# An antibody Fv against MORN repeat-containing protein 5

The target is MORN repeat-containing protein 5 from Thalassiosirophycidae: MDSSKNNQRPTEEQRPRSLSVENSNYTIAGIKGKYTGEINQEGKPHGSGSFVREHGGITYVGEWRDGGRVREGAYYNGGRLLGNVVWE

The starting heavy (HC) and light (LC) chains, each numbered sequentially: VH: EVQLVESGGGLVKPGGSLRLSCAASGFRFRFQLMHWVRQAPGKGLEWVSSINHDGNNKYYADSVKGRFTISRDNSGNSLFLQMNSLRVEDTAVYYCARLQVPLLDFPNVKVKNNWGQGTLVTVSS VL: QSVLTQTPSASGTPGQRVTISCSGSRSILGRNPVYWFQQFPGAAPQLLIYRNNERPSGVPARFSGSKSDTSASLAISGLRSEDEAHYYCAAFDDSLPRWVFGGGTKVTVL

Folding the sequences together gives this model.
Amino acid sequence: MDSSKNNQRPTEEQRPRSLSVENSNYTIAGIKGKYTGEINQEGKPHGSGSFVREHGGITYVGEWRDGGRVREGAYYNGGRLLGNVVWE
Amino acid sequence: EVQLVESGGGLVKPGGSLRLSCAASGFRFRFQLMHWVRQAPGKGLEWVSSINHDGNNKYYADSVKGRFTISRDNSGNSLFLQMNSLRVEDTAVYYCARLQVPLLDFPNVKVKNNWGQGTLVTVSS
Amino acid sequence: QSVLTQTPSASGTPGQRVTISCSGSRSILGRNPVYWFQQFPGAAPQLLIYRNNERPSGVPARFSGSKSDTSASLAISGLRSEDEAHYYCAAFDDSLPRWVFGGGTKVTVL
């Protein structure tokens, strides 16, 4: 839970609110890097987001659920597409 | 259901401008490399432009470089092509396309490939 | 001149095997998988073959592909009248990136 947002007041009239982070340190599947995107209440990637590995500059962009990659995504090196992945 | 719907084509004089739009639905538009591909009447397919998922990298065929600008609005699920200084040779049906490429070293090799129905641009005096 | 070169036409009678060729440089075809698109008159192209020889769901097994470092082939076995269409080879040059299309081959069923 993002404690810096305690003075925000979600209401039942608001649609489900995704929390988000930018360039935050994460270790995903044993790989260190920076995550930008939506997170769940436990601070895990959840929704749309990107993960830039600490070394090599490889970026994964796609959908996440509870810290894991789901549905579809793409890998980039800088602006260059390396390829698409479909998760079953 | 995936849909790509182009609009903004029409008749324009040489030197004129047009802005093409492509409305995307049925997939997560904001992480896709997206493309414009055109086809002159009776001719083959010609790649025109591509834009990466976040809009920070844009690529153009030599024949349109400096005259065309690709852009995207990820919050509105839309792809655009601003076409300036149009020439008769730009006359074509313009397709919006998602043309996925499987990651070569990954065992899951499925791809998604979607084309719109195209919008006709005619450049004529 | 197209980076990928296709013969402009091919023909056969129903039941025959038709082969369409696509040639290109080692720097394109030797480094990148080939894709094939089928286009019926008045319609948008559709993916027929990806990754040299893989078929998307719904594409009949009578369509098959192969590739070398400088050429690719699409074969249509058991030719049917509904196979009359234009066929385009393509590659995704990941160095730019960009898509590269061949000039197309019109298949006529006699």
């Amino acid at each position: 839970m993002d404690s810096s947002k305690n003075n925000q007041r979600p209401t039942e009239e608001q649609r489900p609110r995704s929390l988000s982070v930018e360039n935050s340190n994460y270790t995903i599947a044993g790989i260190k890097g920076k995550y930008t995107g939506e997170i769940n209440q436990e601070g895990k990637p959840h929704g749309s987001g990107s993960f830039v590995r600490e070394h090599g500059g490889i970026t994964y962009v796609g959908e996440w659920r509870d810290g894991g990659r789901v549905r579809e995504g793409a890998y980039y090196n800088g602006g260059r597409l390396l390829g698409n992945v479909v998760w079953e | 259901e995936v849909q790509l719907v182009e609009s903004g084509g029409g008749l324009v004089k040489p030197g004129g401008s047009l802005r093409l739009s492509c409305a995307a639905s049925g997939f997560r538009f904001r992480f896709q490399l997206m493309h414009w591909v055109r086809q002159a009447p009776g001719k083959g397919l010609e790649w025109v432009s591509s834009i990466n998922h976040d809009g920070n990298n844009k690529y153009y065929a030599d024949s349109v470089k400096g005259r065309f600008t690709i852009s995207r609005d990820n919050s509105g699920n839309s792809l655009f092509l601003q076409m300036n200084s149009l020439r008769v040779e730009d006359t074509a049906v313009y397709y919006c396309a998602r043309l996925q490429v499987p990651l070569l070293d990954f065992p899951n090799v499925k791809v998604k490939n979607n084309w719109g129905q195209g919008t006709l641009v005619t450049v004529s005096s | 001149q197209s980076v990928l070169t296709q013969t402009p036409s091919a023909s056969g009678t129903p039941g025959q095997r038709v082969t369409i060729s696509c040639s290109g440089s080692r720097s394109i075809l030797g480094r990148n998988p080939v894709y094939w698109f089928q286009q019926f008159p008045g319609a948008a192209p559709q993916l027929l073959i990806y990754r040299n020889n893989e078929r998307p769901s719904g594409v009949p097994a009578r369509f098959s592909g192969s590739k070398s470092d400088t050429s690719a082939s699409l074969a249509i076995s058991g030719l049917r009248s509904e196979d009359e269409a234009h066929y385009y080879c393509a590659a995704f040059d990941d160095s730019l990136p960009r898509w590269v299309f061949g000039g197309g081959t019109k298949v006529t069923v006699l």

All structures and outcomes here come from comparing computed models, not from measurement.

## Loops around target Leu81

The first design, HC V101F, replaces a valine that rests against target Leu81 and hydrogen-bonds through its backbone to target Asn84. Next to the template (the best design so far, here the starting one), it is predicted to bind far worse. No reliable complex emerges; perhaps the ring is too bulky.

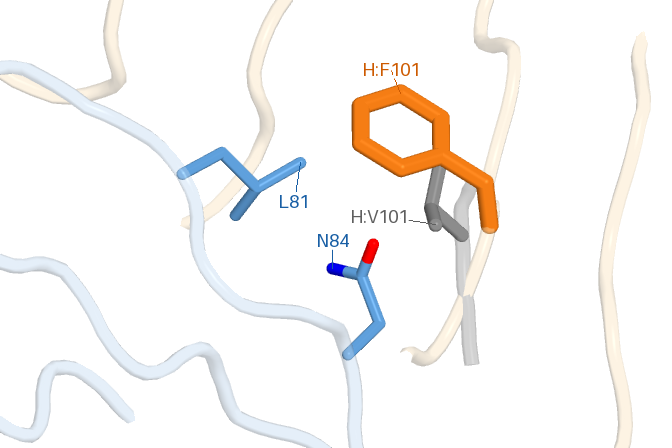
HC V101F, overlaid on the template's pose near target Leu81 and Asn84, with the old side chain gray, the new one orange and target residues blue. Throughout, dashed lines are the polar contacts of just the one model drawn; the discussion ignores those that don't recur across predictions.

HC H53R + L103S replaces a histidine touching target Val61 and Tyr76, and a leucine lying along target Tyr75 and Leu82 to Val85. Predicted recognition is much poorer than the template's. The binder finds no convincing placement, possibly because two hydrophobic patches now face polar side chains.

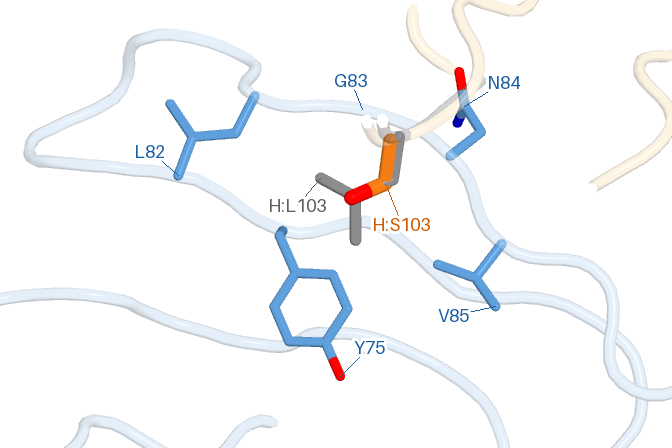
HC L103S beside target Tyr75 and Leu82 to Val85.

LC Pro97 leans on target Arg80. Once LC P97F is introduced, the Fv is expected to be a far weaker binder. Its position becomes uncertain, suggesting little room for a large ring.

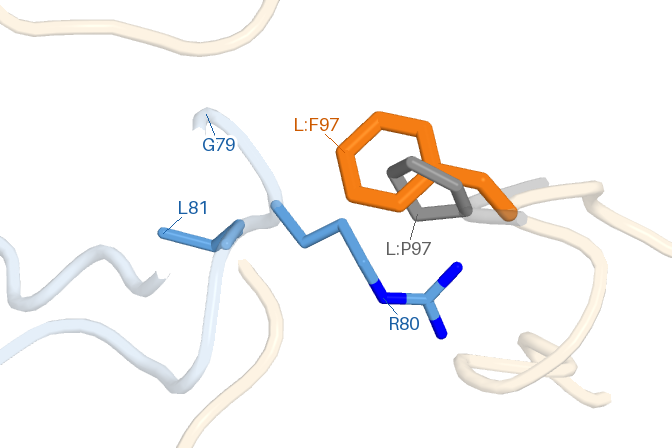
LC P97F beside target Gly79, Arg80 and Leu81.

HC L33V + HC F106E + LC P97N changes residues touching, respectively, target Leu81, Val85 and Trp87, and Arg80. The combination seems to leave predicted affinity higher, and it becomes the template.

HC Glu106 forms salt bridges with target Arg53 and Arg69, hydrogen-bonds to Tyr75 and lies against Trp87. HC Val33 touches target Tyr76, Leu81 and Asn84, while LC Asn97 hydrogen-bonds to the backbone of target Gly79 and Leu81. An acid suits two arginines, but the three substitutions share the credit.

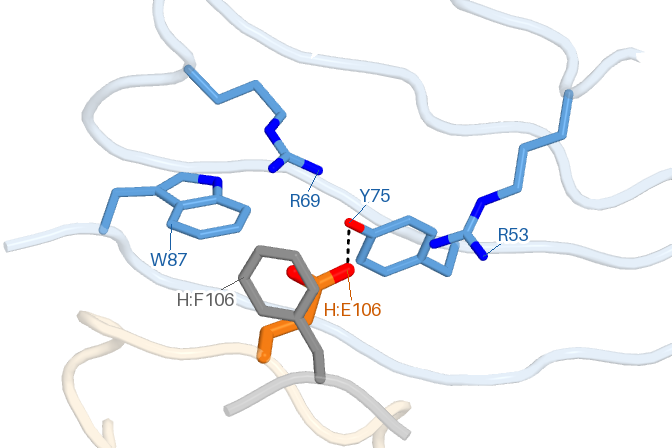
HC F106E among target Arg53, Arg69, Tyr75 and Trp87, with the old binder overlaid on the new pose.

## Target Glu72, Asn84 and the arginine pair

HC Q32G + R98A + L99I alters a glutamine touching target Glu72, Gly73 and Asn84, an arginine paired with target Glu72, and a leucine whose backbone bonds to target Asn84. The computed verdict is a large loss. No dependable pose remains, plausibly because Glu72 loses two partners at once.

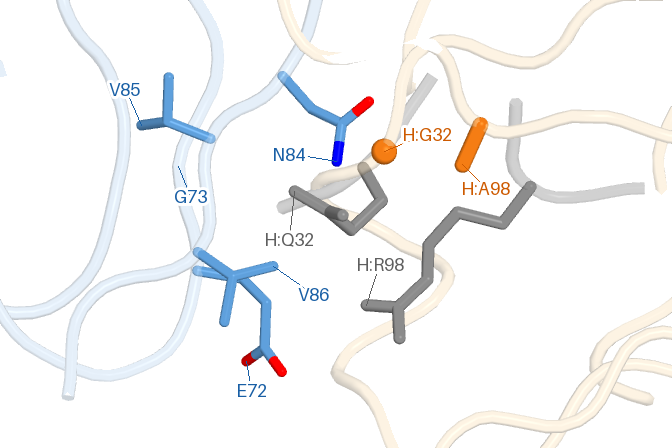
HC Q32G + R98A near target Glu72, Gly73 and Asn84.

HC Q32L + E106F replaces that glutamine, which hydrogen-bonds to the target Gly73 backbone, and the acid bridging target Arg53 and Arg69. This design falls far short of the template in prediction. The complex is unresolved; neither new side chain can supply the old polar bonds.

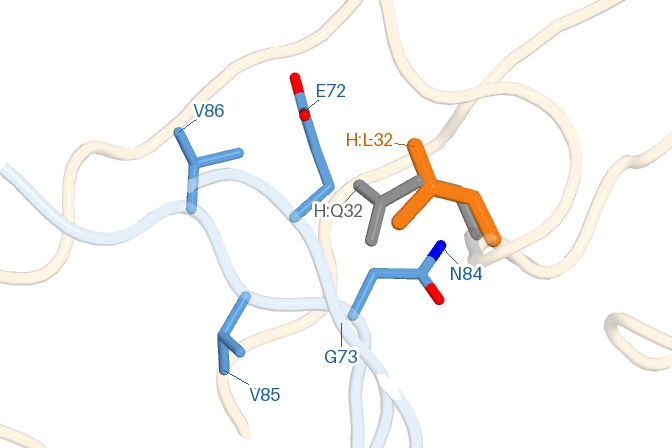
HC Q32L near target Glu72, Gly73 and Asn84.

HC Q32F + V33A + E106F changes the same two residues plus the valine against target Tyr76 and Leu81. Compared with the template, modelled binding is far worse. Again no pose is trustworthy, and lost polar bonds or thinner hydrophobic contact could be responsible.

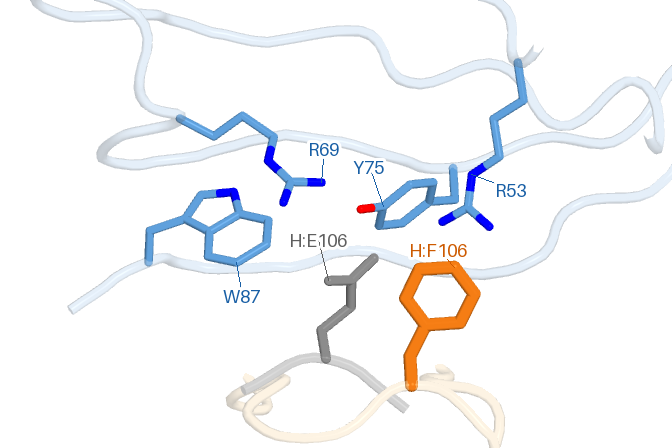
HC E106F, overlaid on the template's pose near target Arg53, Arg69, Tyr75 and Trp87.

HC V33P changes only that valine, whose backbone also hydrogen-bonds to target Asn84. Predicted recognition is much poorer in this design, with no settled complex. Proline lacks an amide hydrogen and restricts the backbone, so it may break that bond or distort the loop.

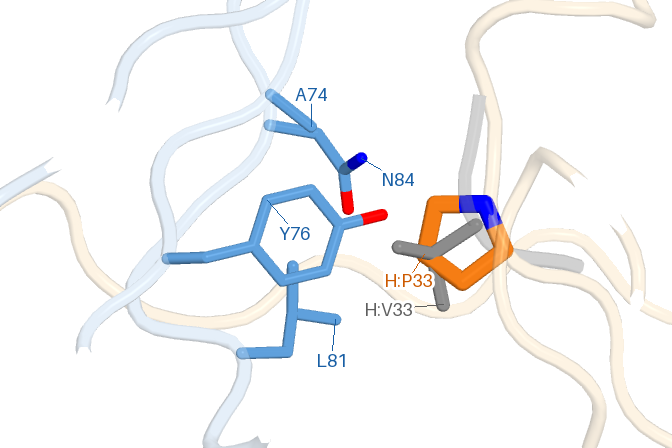
HC V33P near target Tyr76, Leu81 and Asn84.

HC H53Y + E106Q replaces a histidine that now hydrogen-bonds to target Tyr76, and the acid between the target arginines. With both introduced, the Fv becomes a weaker binder in the model. The pose shifts: HC Tyr53 touches target Val61 and Tyr76 without hydrogen bonds, and HC Gln106 only grazes target Val85. Keeping a similar shape seems insufficient without the polar pairings.

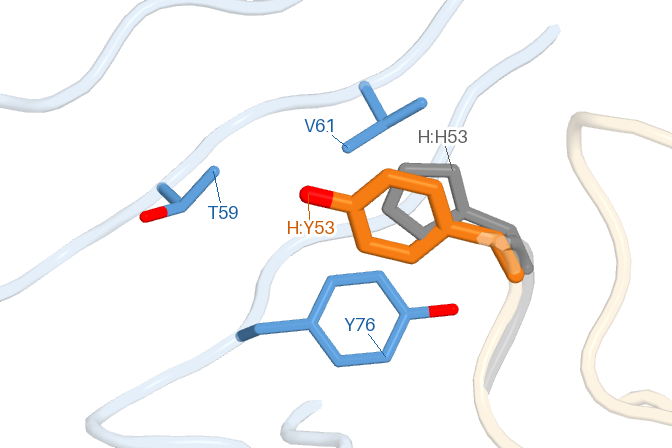
HC H53Y near target Val61 and Tyr76, with the old binder overlaid on the new pose.

## The margins of the interface

HC P107L replaces a proline that just brushes target Trp87. It appears to leave predicted affinity lower. The leucine makes no lasting contact, and HC Asn108 loses its backbone bond to target Glu88. Proline probably helps by holding the loop in shape.

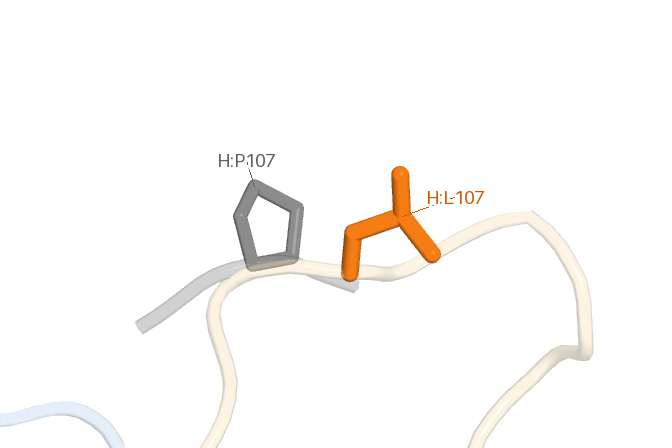
HC P107L, with no target residue close enough to draw.

HC K58A shortens a lysine that has no persistent target contact. The predicted result is a gain, and this design becomes the template. Alanine has no steady partner either, so contacts do not explain the improvement.

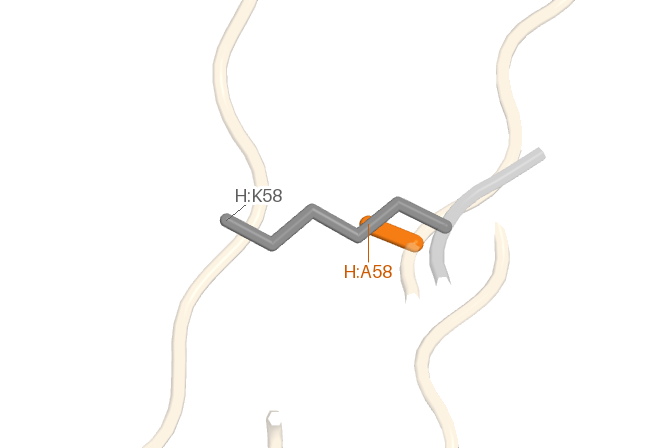
HC K58A, with no target residue within drawing range.

## The target strands around Tyr75 and Val85

HC Q32L + V33T + E106F revisits the residues facing, respectively, target Glu72 and Gly73, Tyr76 and Leu81, and the arginine pair. It is predicted to underperform the template badly. In a shifted pose, HC Leu32 skims target Tyr76 and Asn84, HC Thr33 hydrogen-bonds to Tyr76, and HC Phe106 returns to target Val85 and Trp87. These contacts apparently cannot replace the lost polar network.

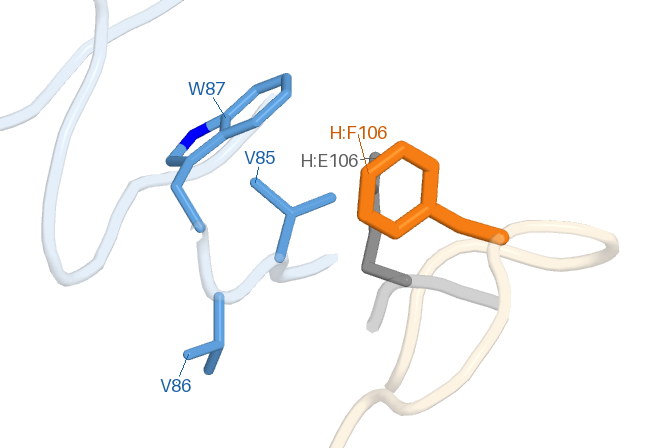
HC E106F near target Val85, Val86 and Trp87, with the old binder overlaid on the new pose.

HC Q32E + L103I changes the glutamine beside target Glu72 and a leucine now resting on target Leu82. Against the template, this design is expected to bind far worse. The pose moves, with HC Ile103 lying along target Tyr75 and Gly83 to Val85. HC Glu32 sits close to target Glu72, so repulsion is a likely contributor.

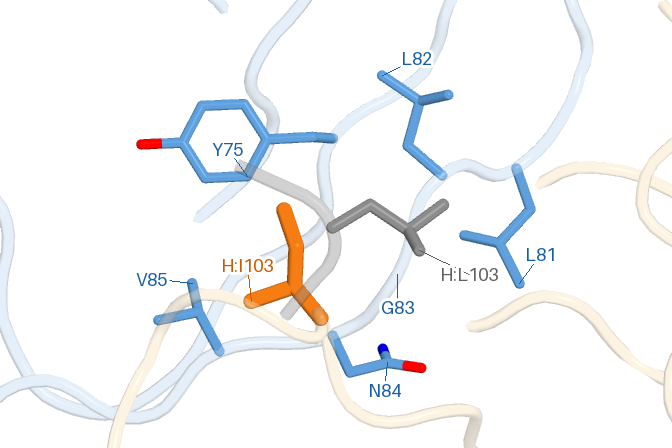
HC L103I near target Tyr75 and Leu81 to Val85.

HC Q100Y + P102I replaces a glutamine that hydrogen-bonds to the target Asn84 backbone and touches Val85, and a proline that hardly reaches Asn84. Predicted recognition improves, making this the template. HC Tyr100 only brushes target Asn84, while HC Ile102 settles against target Tyr75 and Val85. That hydrophobic contact may outweigh the lost bond, though neither substitution is tested alone.

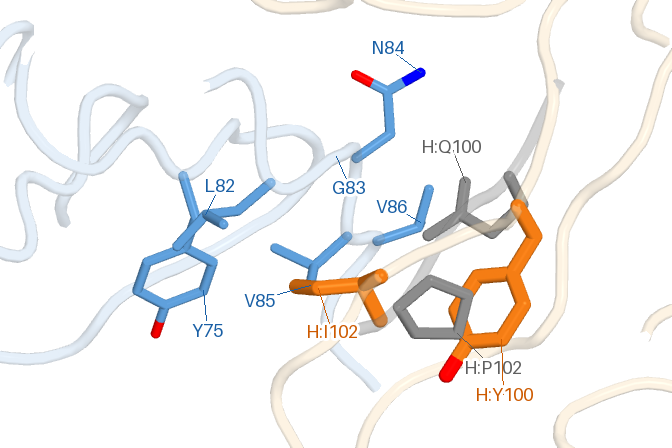
HC Q100Y + P102I near target Tyr75, Asn84 and Val85.

HC L99W + E106D alters the leucine backbone-bonded to target Asn84 and the acid bridging both arginines. Together they make a far weaker predicted binder. HC Trp99 keeps its bond, but HC Asp106 retains only target Arg69 and Trp87, losing Arg53 and Tyr75. Aspartate may be too short, although the bulky tryptophan could also hurt.

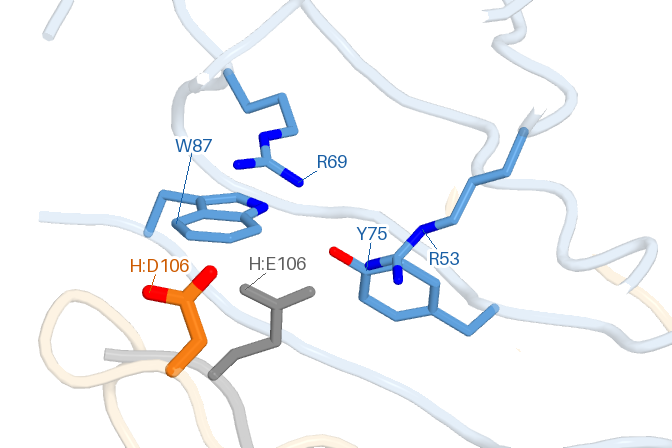
HC E106D among target Arg53, Arg69, Tyr75 and Trp87.

HC V33T + Y100I replaces the valine against target Tyr76 and Leu81 and the tyrosine grazing target Asn84. Modelled affinity comes out lower. HC Thr33 keeps Leu81 and hydrogen-bonds to Tyr76, and HC Ile100 still hardly meets Asn84. HC Ile102 loses target Tyr75 and Val85, which may explain the decline.

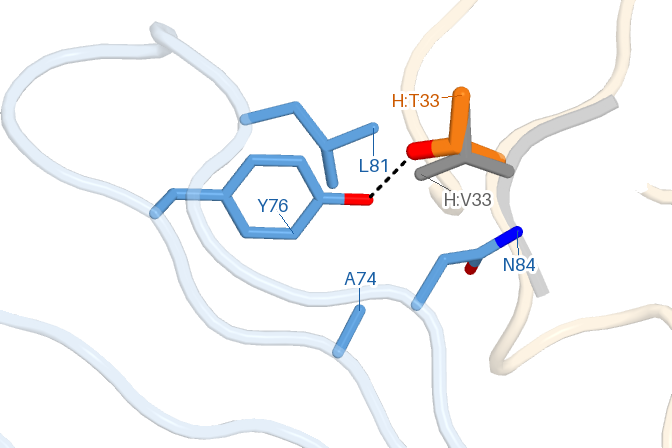
HC V33T near target Tyr76, Leu81 and Asn84.

HC L104F enlarges a leucine nestled against target Ile58, Tyr75 and Leu82. The computed verdict is about neutral, so the template stays. Phenylalanine keeps only Tyr75; perhaps its broader face offsets the missing contacts.

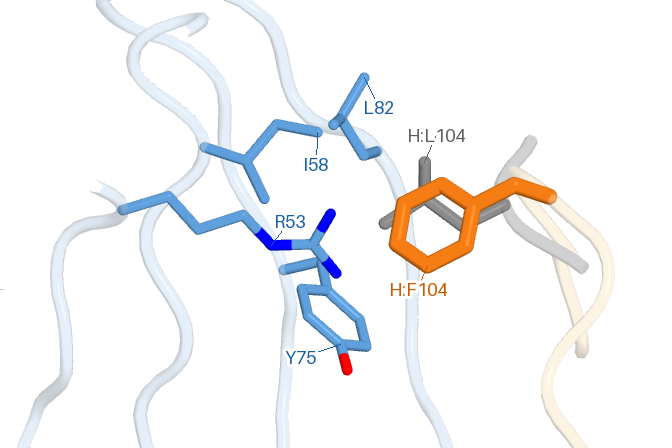
HC L104F near target Ile58, Tyr75 and Leu82.

## The charged edge at target Glu63

HC R28I replaces an arginine that pairs with target Glu63, touches Glu72 and lies near the like-charged Arg71. The design is predicted to perform much like the template and is not kept. Isoleucine touches all three, and HC Arg30 takes over the Glu63 salt bridge, which probably compensates.

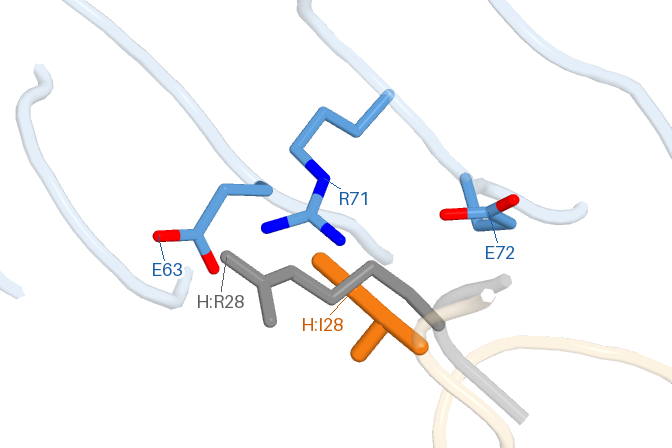
HC R28I near target Glu63, Arg71 and Glu72.

## What the target wants

The best design carries HC L33V + K58A + Q100Y + P102I + F106E and LC P97N. Its interface is confidently modelled, and it is predicted to bind far better than the starting design.

Its sequences are: VH: EVQLVESGGGLVKPGGSLRLSCAASGFRFRFQVMHWVRQAPGKGLEWVSSINHDGNNAYYADSVKGRFTISRDNSGNSLFLQMNSLRVEDTAVYYCARLYVILLDEPNVKVKNNWGQGTLVTVSS VL: QSVLTQTPSASGTPGQRVTISCSGSRSILGRNPVYWFQQFPGAAPQLLIYRNNERPSGVPARFSGSKSDTSASLAISGLRSEDEAHYYCAAFDDSLNRWVFGGGTKVTVL

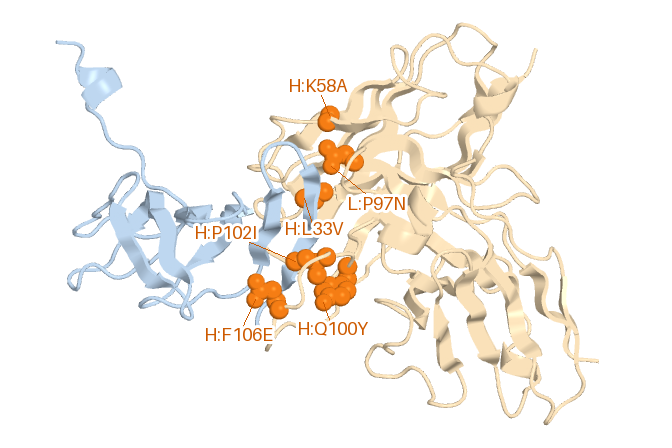
The final complex, with the target pale blue, the binder pale orange and side chains that differ from the start as orange spheres.

The predictions favor matched polar partners: glutamate at HC 106 to reach target Arg53 and Arg69, HC Gln32 and Arg98 beside target Glu72, and HC His53 bonding to target Tyr76. Small, polar LC Asn97 suits the target backbone at Gly79 and Leu81.

They also favor medium aliphatic side chains: HC Val33 against target Tyr76 and Leu81, HC Ile102 against Tyr75 and Val85, and HC Leu103 against Leu82. Much of this evidence comes from combined substitutions, so individual contributions remain uncertain. HC Pro107 is worth keeping and HC Ala58 is preferred to lysine, while HC 28 tolerates isoleucine and HC 104 phenylalanine.

The clearest things to avoid are phenylalanine at HC 101 or LC 97 and proline at HC 33. Designs that replace HC Gln32, including with an acid, or that shorten or neutralize HC Glu106 also consistently fare worse in prediction.